The starting design was a 93-residue helical minibinder set against an Immunity protein 45 domain-containing protein from Pseudomonadota.

Target sequence: MDTADLQPQIRADWQPLSQLVVPGLWRGTVLRITAAQWPYEPVVDLMCLESRVSDCGLSLIVCTGQKAGLTLIELPLEAKFQPDASSLSVEWLRANWGRWIYPECSVEQVLVIPQYPSNMCINHREAAASLDLQVE

Starting design: MKLKASKTVKRLLKLINEGSPELAALKAKLGVTDRDIVEWIDYTDQGFELYQKLHQLKGKGKISEIEKAALAIELVAEAKRGGDPEEALRRAR

In silico complex, binder last:
Amino acid sequence: MDTADLQPQIRADWQPLSQLVVPGLWRGTVLRITAAQWPYEPVVDLMCLESRVSDCGLSLIVCTGQKAGLTLIELPLEAKFQPDASSLSVEWLRANWGRWIYPECSVEQVLVIPQYPSNMCINHREAAASLDLQVE
Amino acid sequence: MKLKASKTVKRLLKLINEGSPELAALKAKLGVTDRDIVEWIDYTDQGFELYQKLHQLKGKGKISEIEKAALAIELVAEAKRGGDPEEALRRAR
Repeated sequence: MDTADLQPQIRADWQPLSQLVVPGLWRGTVLRITAAQWPYEPVVDLMCLESRVSDCGLSLIVCTGQKAGLTLIELPLEAKFQPDASSLSVEWLRANWGRWIYPECSVEQVLVIPQYPSNMCINHREAAASLDLQVE
Repeated sequence: MKLKASKTVKRLLKLINEGSPELAALKAKLGVTDRDIVEWIDYTDQGFELYQKLHQLKGKGKISEIEKAALAIELVAEAKRGGDPEEALRRAR
């Protein structure tokens, strides 16, 4: 049976941007470029942040690697899902990924998670089991 | 050993060197090499951010792909001579 239905998961529940059913992504959402081919990393994470300089109030910053902390884009007004919320339109992202964000990959190569898991290293029982398997 | 280029810069270099005689001429006139372009865009924080700003201007319809590449060459030349590419872009806008 599927034991993941009711249990906290250490692993991120990443979903392809192309297959999301939700219409908007809140601030803090992570977008993973799985085929970045940056000279320093093949996989790069971006995070959606509130921004005072962006027309829509949202930006994407680089979260990982040598460019971590740098702003990739200050998103345009059209990227906003709802006027009163810090949320990014999924429909806009799909339609405009190459034009505005990163043309070197398709939306099918972008993974999305609502936030980084806060407990990714806290499950001591699973961590101990994993260590035993590596040693063996 | 050759400096590794991003997918983005490889595509830009192809446009400059193979896709537009005007861009190739500009690059030569300003003394900009392929290595200069890779080093600035891929290996500096300034180049990363400013090239993304050029991409955004293209996305807004304010510049064409050719104009984006031409501006990139000019900003690389500015950086190469120790100038201020960010100020140069601000003046060009």

The binder's fourth helix supplied most of the interface, running from target K67 and L70, past the strand residues L72 and I73, to R99 and W100. Its third helix met target P39, and its first reached Q37 and E104. All structures and binding effects described here were computed, not measured.

## Round 1

Y43E and H55L were tried together. Binder Y43 had rested on target P39, while H55 had hydrogen-bonded to the backbone of G98 and R99 and touched R99, W100 and P103. The pair was predicted to weaken binding. No reliable pose emerged, so neither substitution could be singled out.

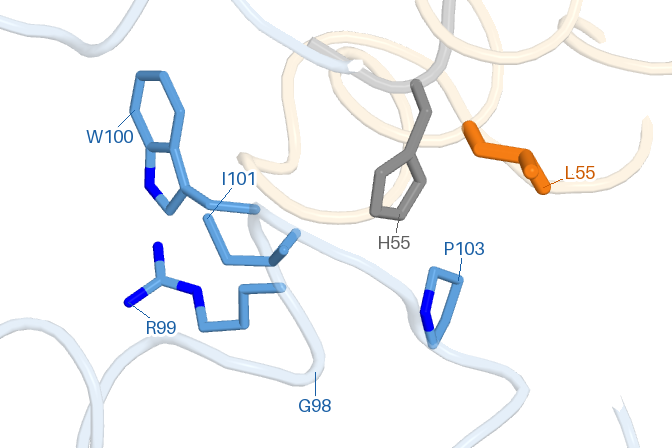
H55L beside target G98 to I101 and P103, with the old side chain gray, the new one orange and target residues blue. Dashes in these pictures mark polar contacts in a single prediction; the discussion ignores those that don't recur across predictions.

## Round 2

R11W replaced an arginine salt-bridged to target E104, and G59T a glycine whose backbone bonded to target R99. A large loss was predicted. The model could not place this variant with confidence, leaving each substitution's share unknown.

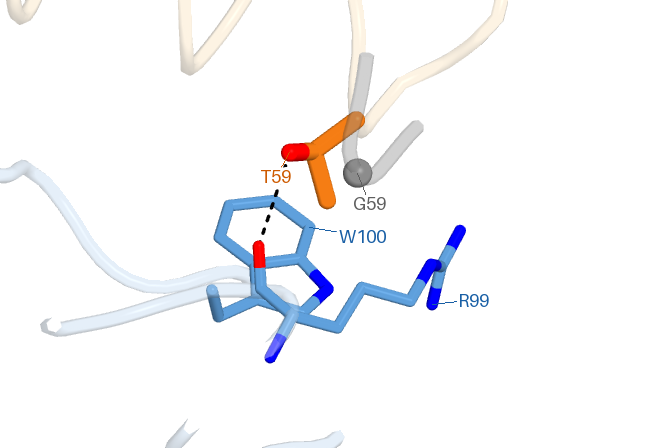
G59T near target R99 and W100.

## Round 3

H55Y alone changed the histidine lying against target R99, W100 and P103. It was computed to be unfavorable. Tyrosine kept those contacts and the bond to G98, but the bond to R99's backbone disappeared, as did binder K7's to E104. The larger ring may have suited this backbone less well.

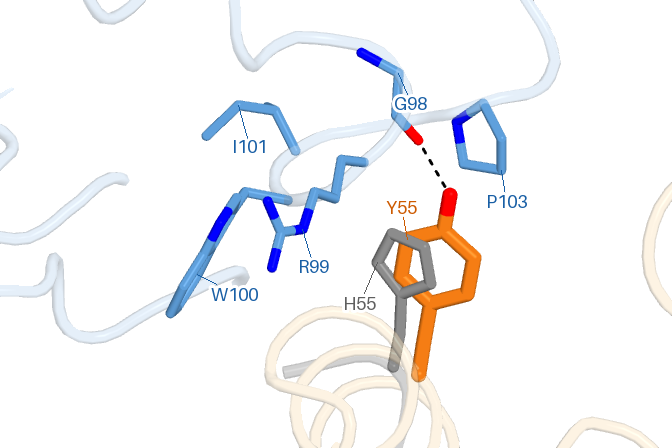
H55Y with target G98 to I101 and P103.

## Round 4

K7A came with E49Q. Binder K7 had touched target Q37 and E104, bonding to both backbones, and E49 had leaned on L70. The pair was expected to help and entered the working design. A7 gave up only the bond to E104, Q49 still met L70, and binder D42 gained a backbone hydrogen bond to target Y40. A better seating was plausible, though neither substitution could be credited alone.

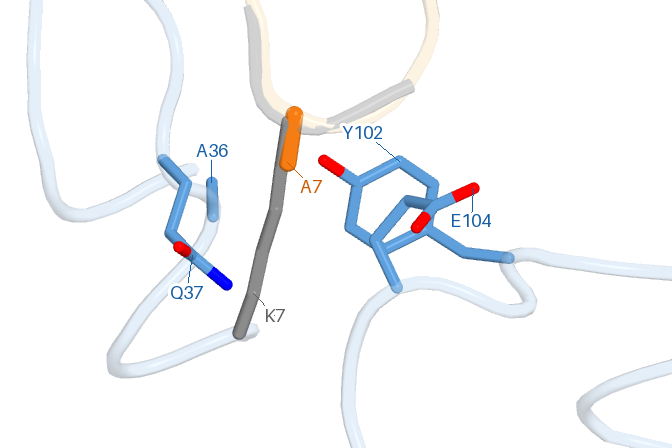
K7A among target A36, Q37, Y102 and E104.

## Round 5

Y43W enlarged the third-helix ring resting on target P39. It was predicted to strengthen binding and was kept. Tryptophan reached both P39 and Y40, its broader face probably covering more of this loop.

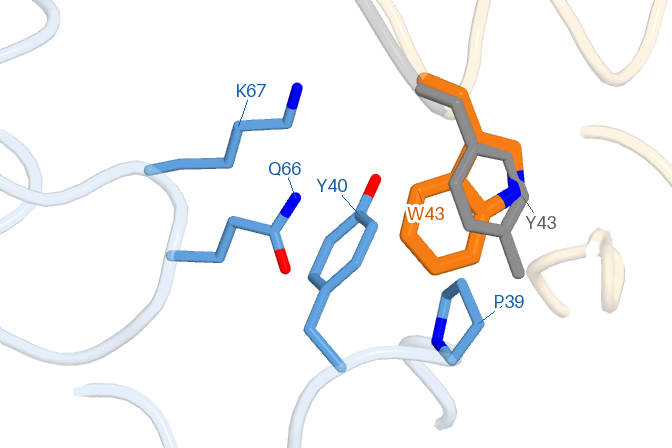
Y43W with target P39, Y40, Q66 and K67.

## Round 6

S6M altered a loop serine that grazed target Q37, W38 and P39, while D45A removed an aspartate that formed a salt bridge with K67 and touched L70. The variant was far less likely to bind, by the model. M6 found no lasting contact, A45 only brushed L70, and backbone bonds from binder A7, D42 and T44 vanished. Losing the salt bridge may have contributed, but the disturbance was widespread.

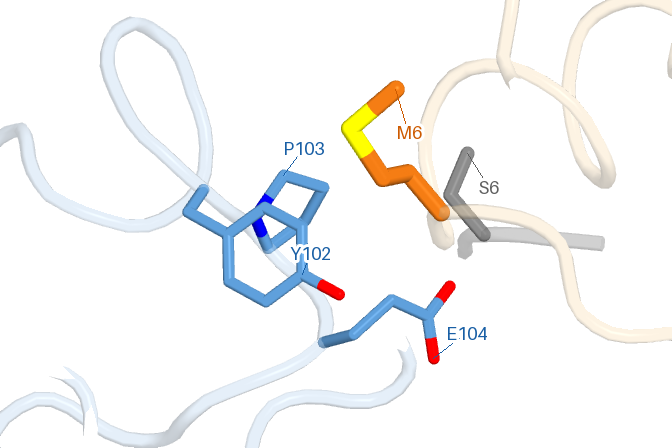
S6M near target Y102, P103 and E104, with the old binder laid onto the new pose.

## Round 7

D42S replaced a third-helix aspartate whose backbone bonded to target Y40 and K67. It was computed to be strongly unfavorable, and no dependable pose resulted. Serine has the same backbone groups, so those contacts did not explain the loss.

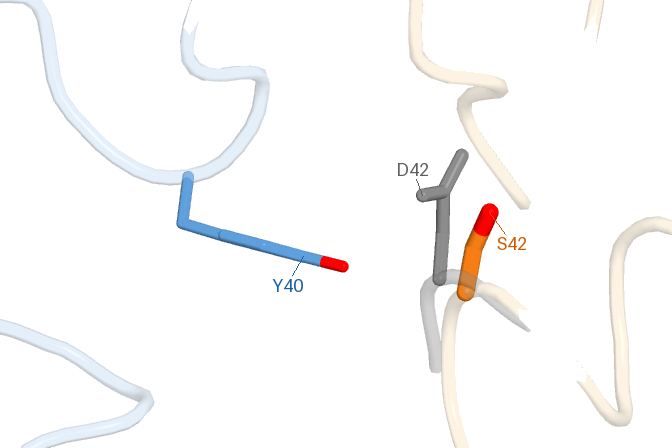
D42S beside target Y40.

## Round 8

W43Y reverted the tryptophan on target P39 and Y40, and D45S changed the aspartate that met K67 and L70. Together they were expected to hurt considerably. Y43 still touched both loop residues, S45 retained L70, and binder F48 gained contact with V62, but the K67 salt bridge was gone. The missing charge and the smaller ring may both have mattered.

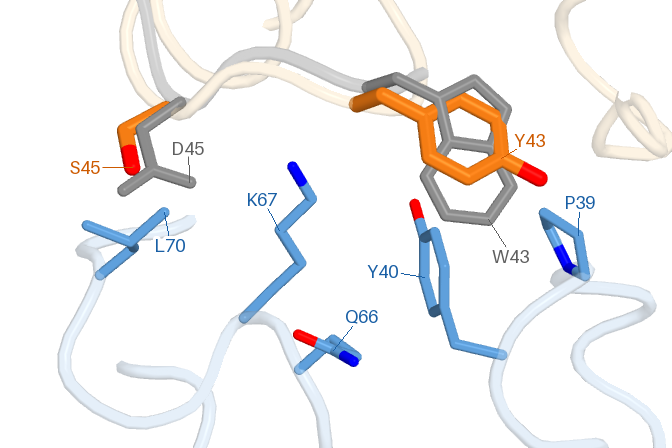
W43Y and D45S with target P39, Y40, Q66, K67 and L70.

## Round 9

F48I exchanged the fourth-helix ring nestled against target W38, K67 and L72. Predicted binding weakened sharply, and the binder's placement became uncertain. A shorter, branched side chain probably could not fill the ring's space.

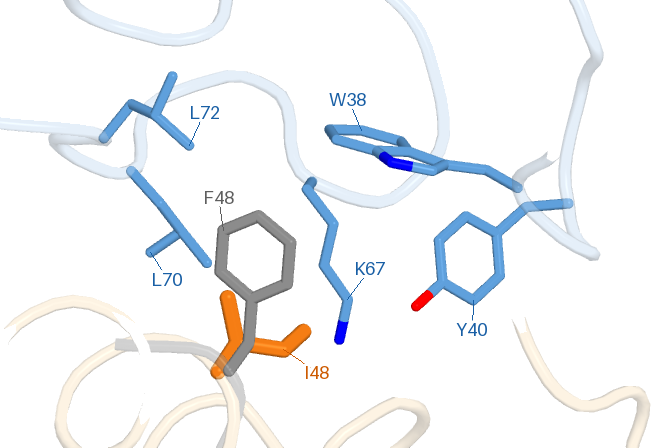
F48I laid onto the earlier design's pose, among target W38, Y40, K67, L70 and L72.

## Round 10

G59A added a methyl group where glycine had offered only a backbone bond to target R99. This was a predicted gain and was carried forward. Alanine kept the bond and nestled against R99 and W100, probably filling a small gap. Binder H55 exchanged its bond to G98 for one to W100's backbone and stopped pressing on R99, while T8 left target E104.

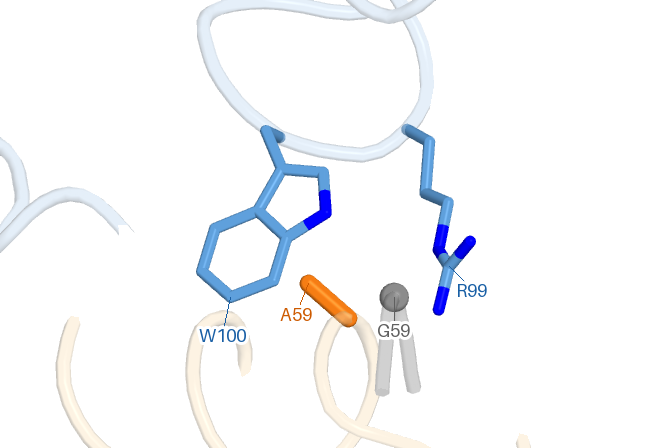
G59A beside target R99 and W100.

## Round 11

T44S trimmed a loop threonine whose backbone bonded to target K67. Predicted binding was essentially unchanged, and T44 stayed. Serine made the same bond, suggesting that the methyl group contributed little.

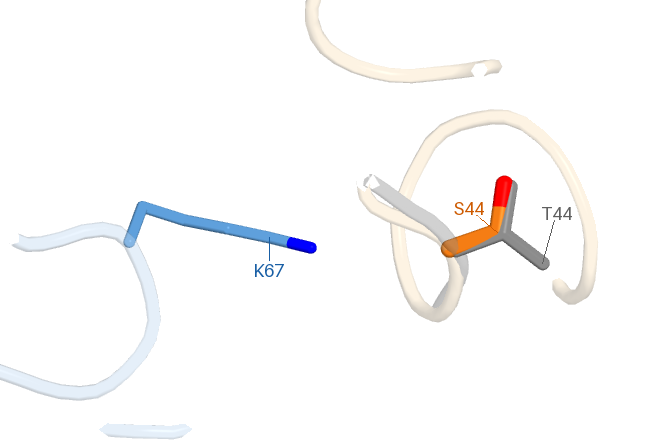
T44S next to target K67.

## Round 12

D42F put a ring at the position whose backbone bonded to target Y40 and K67. It was expected to hurt. Those bonds survived, but the binder's N-terminal contacts shifted: L3 met Y40, S6 moved from W38 to P39, T8 bonded to Y102, and A7 lost its Q37 bond and E104 contact. This rearrangement may have cost more than it returned.

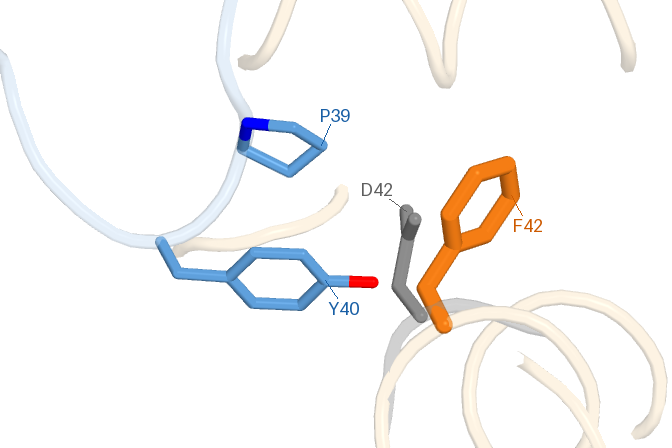
D42F with target P39 and Y40.

## Round 13

K60L replaced the lysine lying along target W100. The computed effect was neutral, so K60 remained. Leucine touched W100 too, implying that this contact depended more on hydrocarbon than on charge.

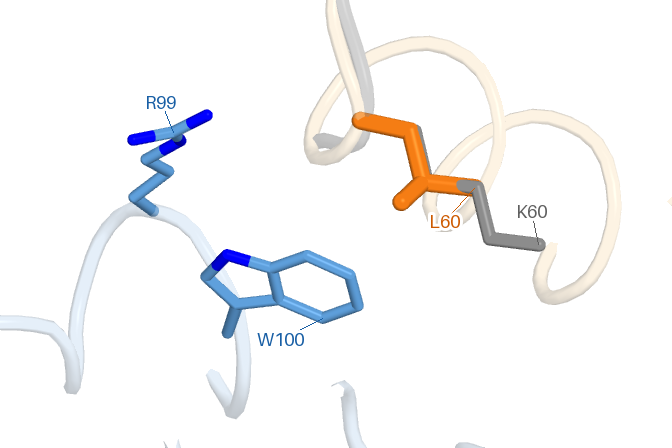
K60L near target R99 and W100.

## Round 14

Q52D shortened the glutamine that touched target L72 and hydrogen-bonded to its backbone. The predicted loss was large, with no trustworthy pose. Aspartate probably lacked both the reach and the amide donor needed to engage this strand.

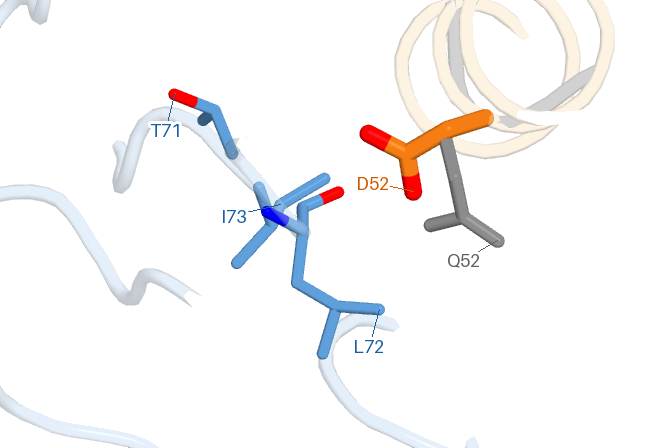
Q52D laid onto the earlier design's pose, beside target T71, L72 and I73.

## Round 15

D45H changed only the aspartate paired with target K67 and touching L70. It was computed to be unfavorable. Histidine preserved the L70 contact but not the salt bridge, which pointed, in keeping with rounds 6 and 8, to a role for negative charge.

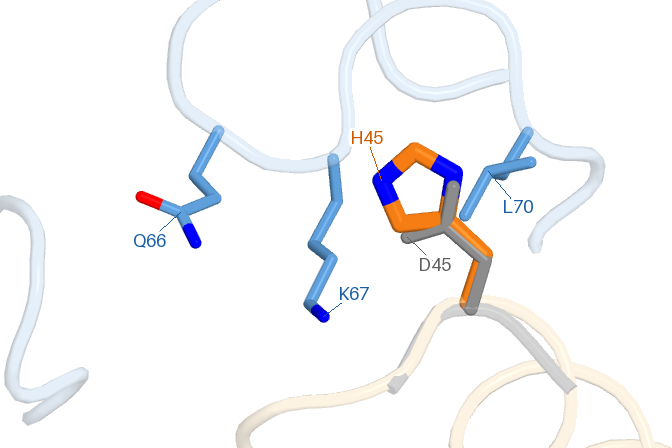
D45H with target Q66, K67 and L70.

## Round 16

R11L removed the first-helix arginine salt-bridged to target E104. It was predicted to weaken binding greatly. Leucine scarcely reached E104, and binder H55 lost its bond to W100's backbone. Leaving the glutamate without a polar partner was a likely cause.

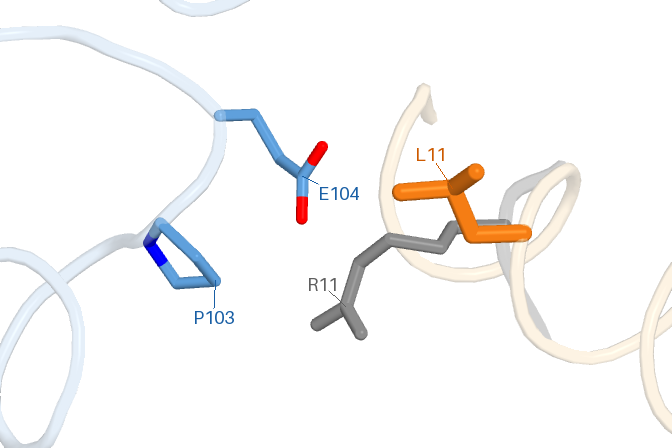
R11L near target P103 and E104.

## Round 17

R11N put an amide in place of the same arginine opposite target E104. The variant was about as likely to bind, by the model, and the working design kept R11. Asparagine hydrogen-bonded to E104, suggesting that a neutral polar partner could stand in for the salt bridge.

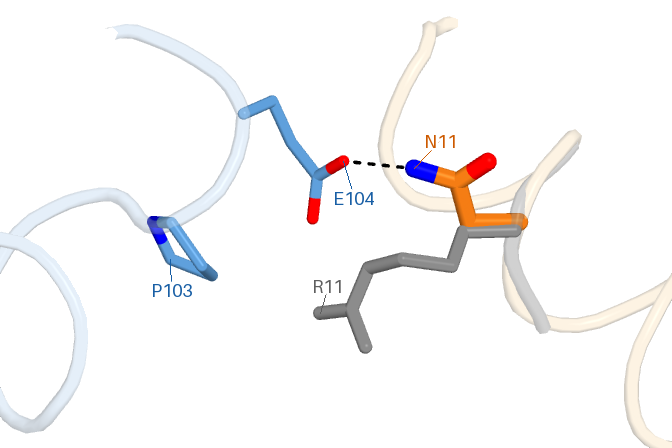
R11N near target P103 and E104.

## Round 18

F48A removed the ring then seated against target W38, K67 and L70. A large loss was predicted. Alanine only skimmed K67 and L70, and binder S6 left W38, although Q56 gained contact with E74. As with isoleucine, a hydrophobic hollow was probably left underfilled.

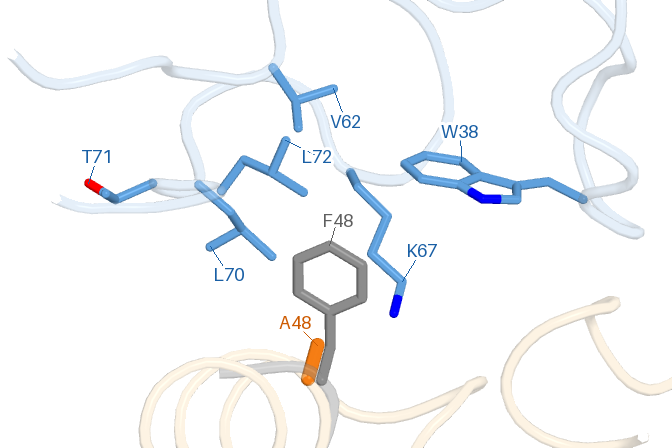
F48A among target W38, V62, K67, L70, T71 and L72.

## The final design

The best design carried K7A, Y43W, E49Q and G59A. Its interface was modelled with confidence, and it was predicted to be far more favorable for binding than the start.

Final sequence: MKLKASATVKRLLKLINEGSPELAALKAKLGVTDRDIVEWIDWTDQGFQLYQKLHQLKAKGKISEIEKAALAIELVAEAKRGGDPEEALRRAR

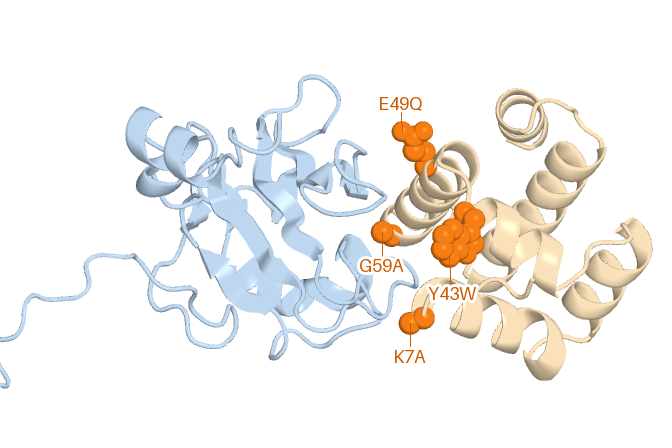
The whole final complex, with the target pale blue, the binder pale orange and side chains that differ from the start as orange spheres.

## What the target wanted

The predictions favored an interface carried by the binder's fourth helix: an acid at 45 for target K67, an aromatic ring at 48 beside W38, and glutamine at 52 and histidine at 55 to bond with the target's backbone. Alanine at 59 suited R99 and W100. Outside that helix, they favored tryptophan at 43 over P39 and Y40, aspartate at 42, and a hydrogen-bond donor at 11 for E104. Alanine at 7 and glutamine at 49 were supported only as a pair, while serine at 44 and leucine at 60 were tolerated.

The changes to avoid, by the model, were shrinking F48, removing the charge at 45, and placing aspartate at 52, tyrosine at 55, leucine at 11, or serine or phenylalanine at 42.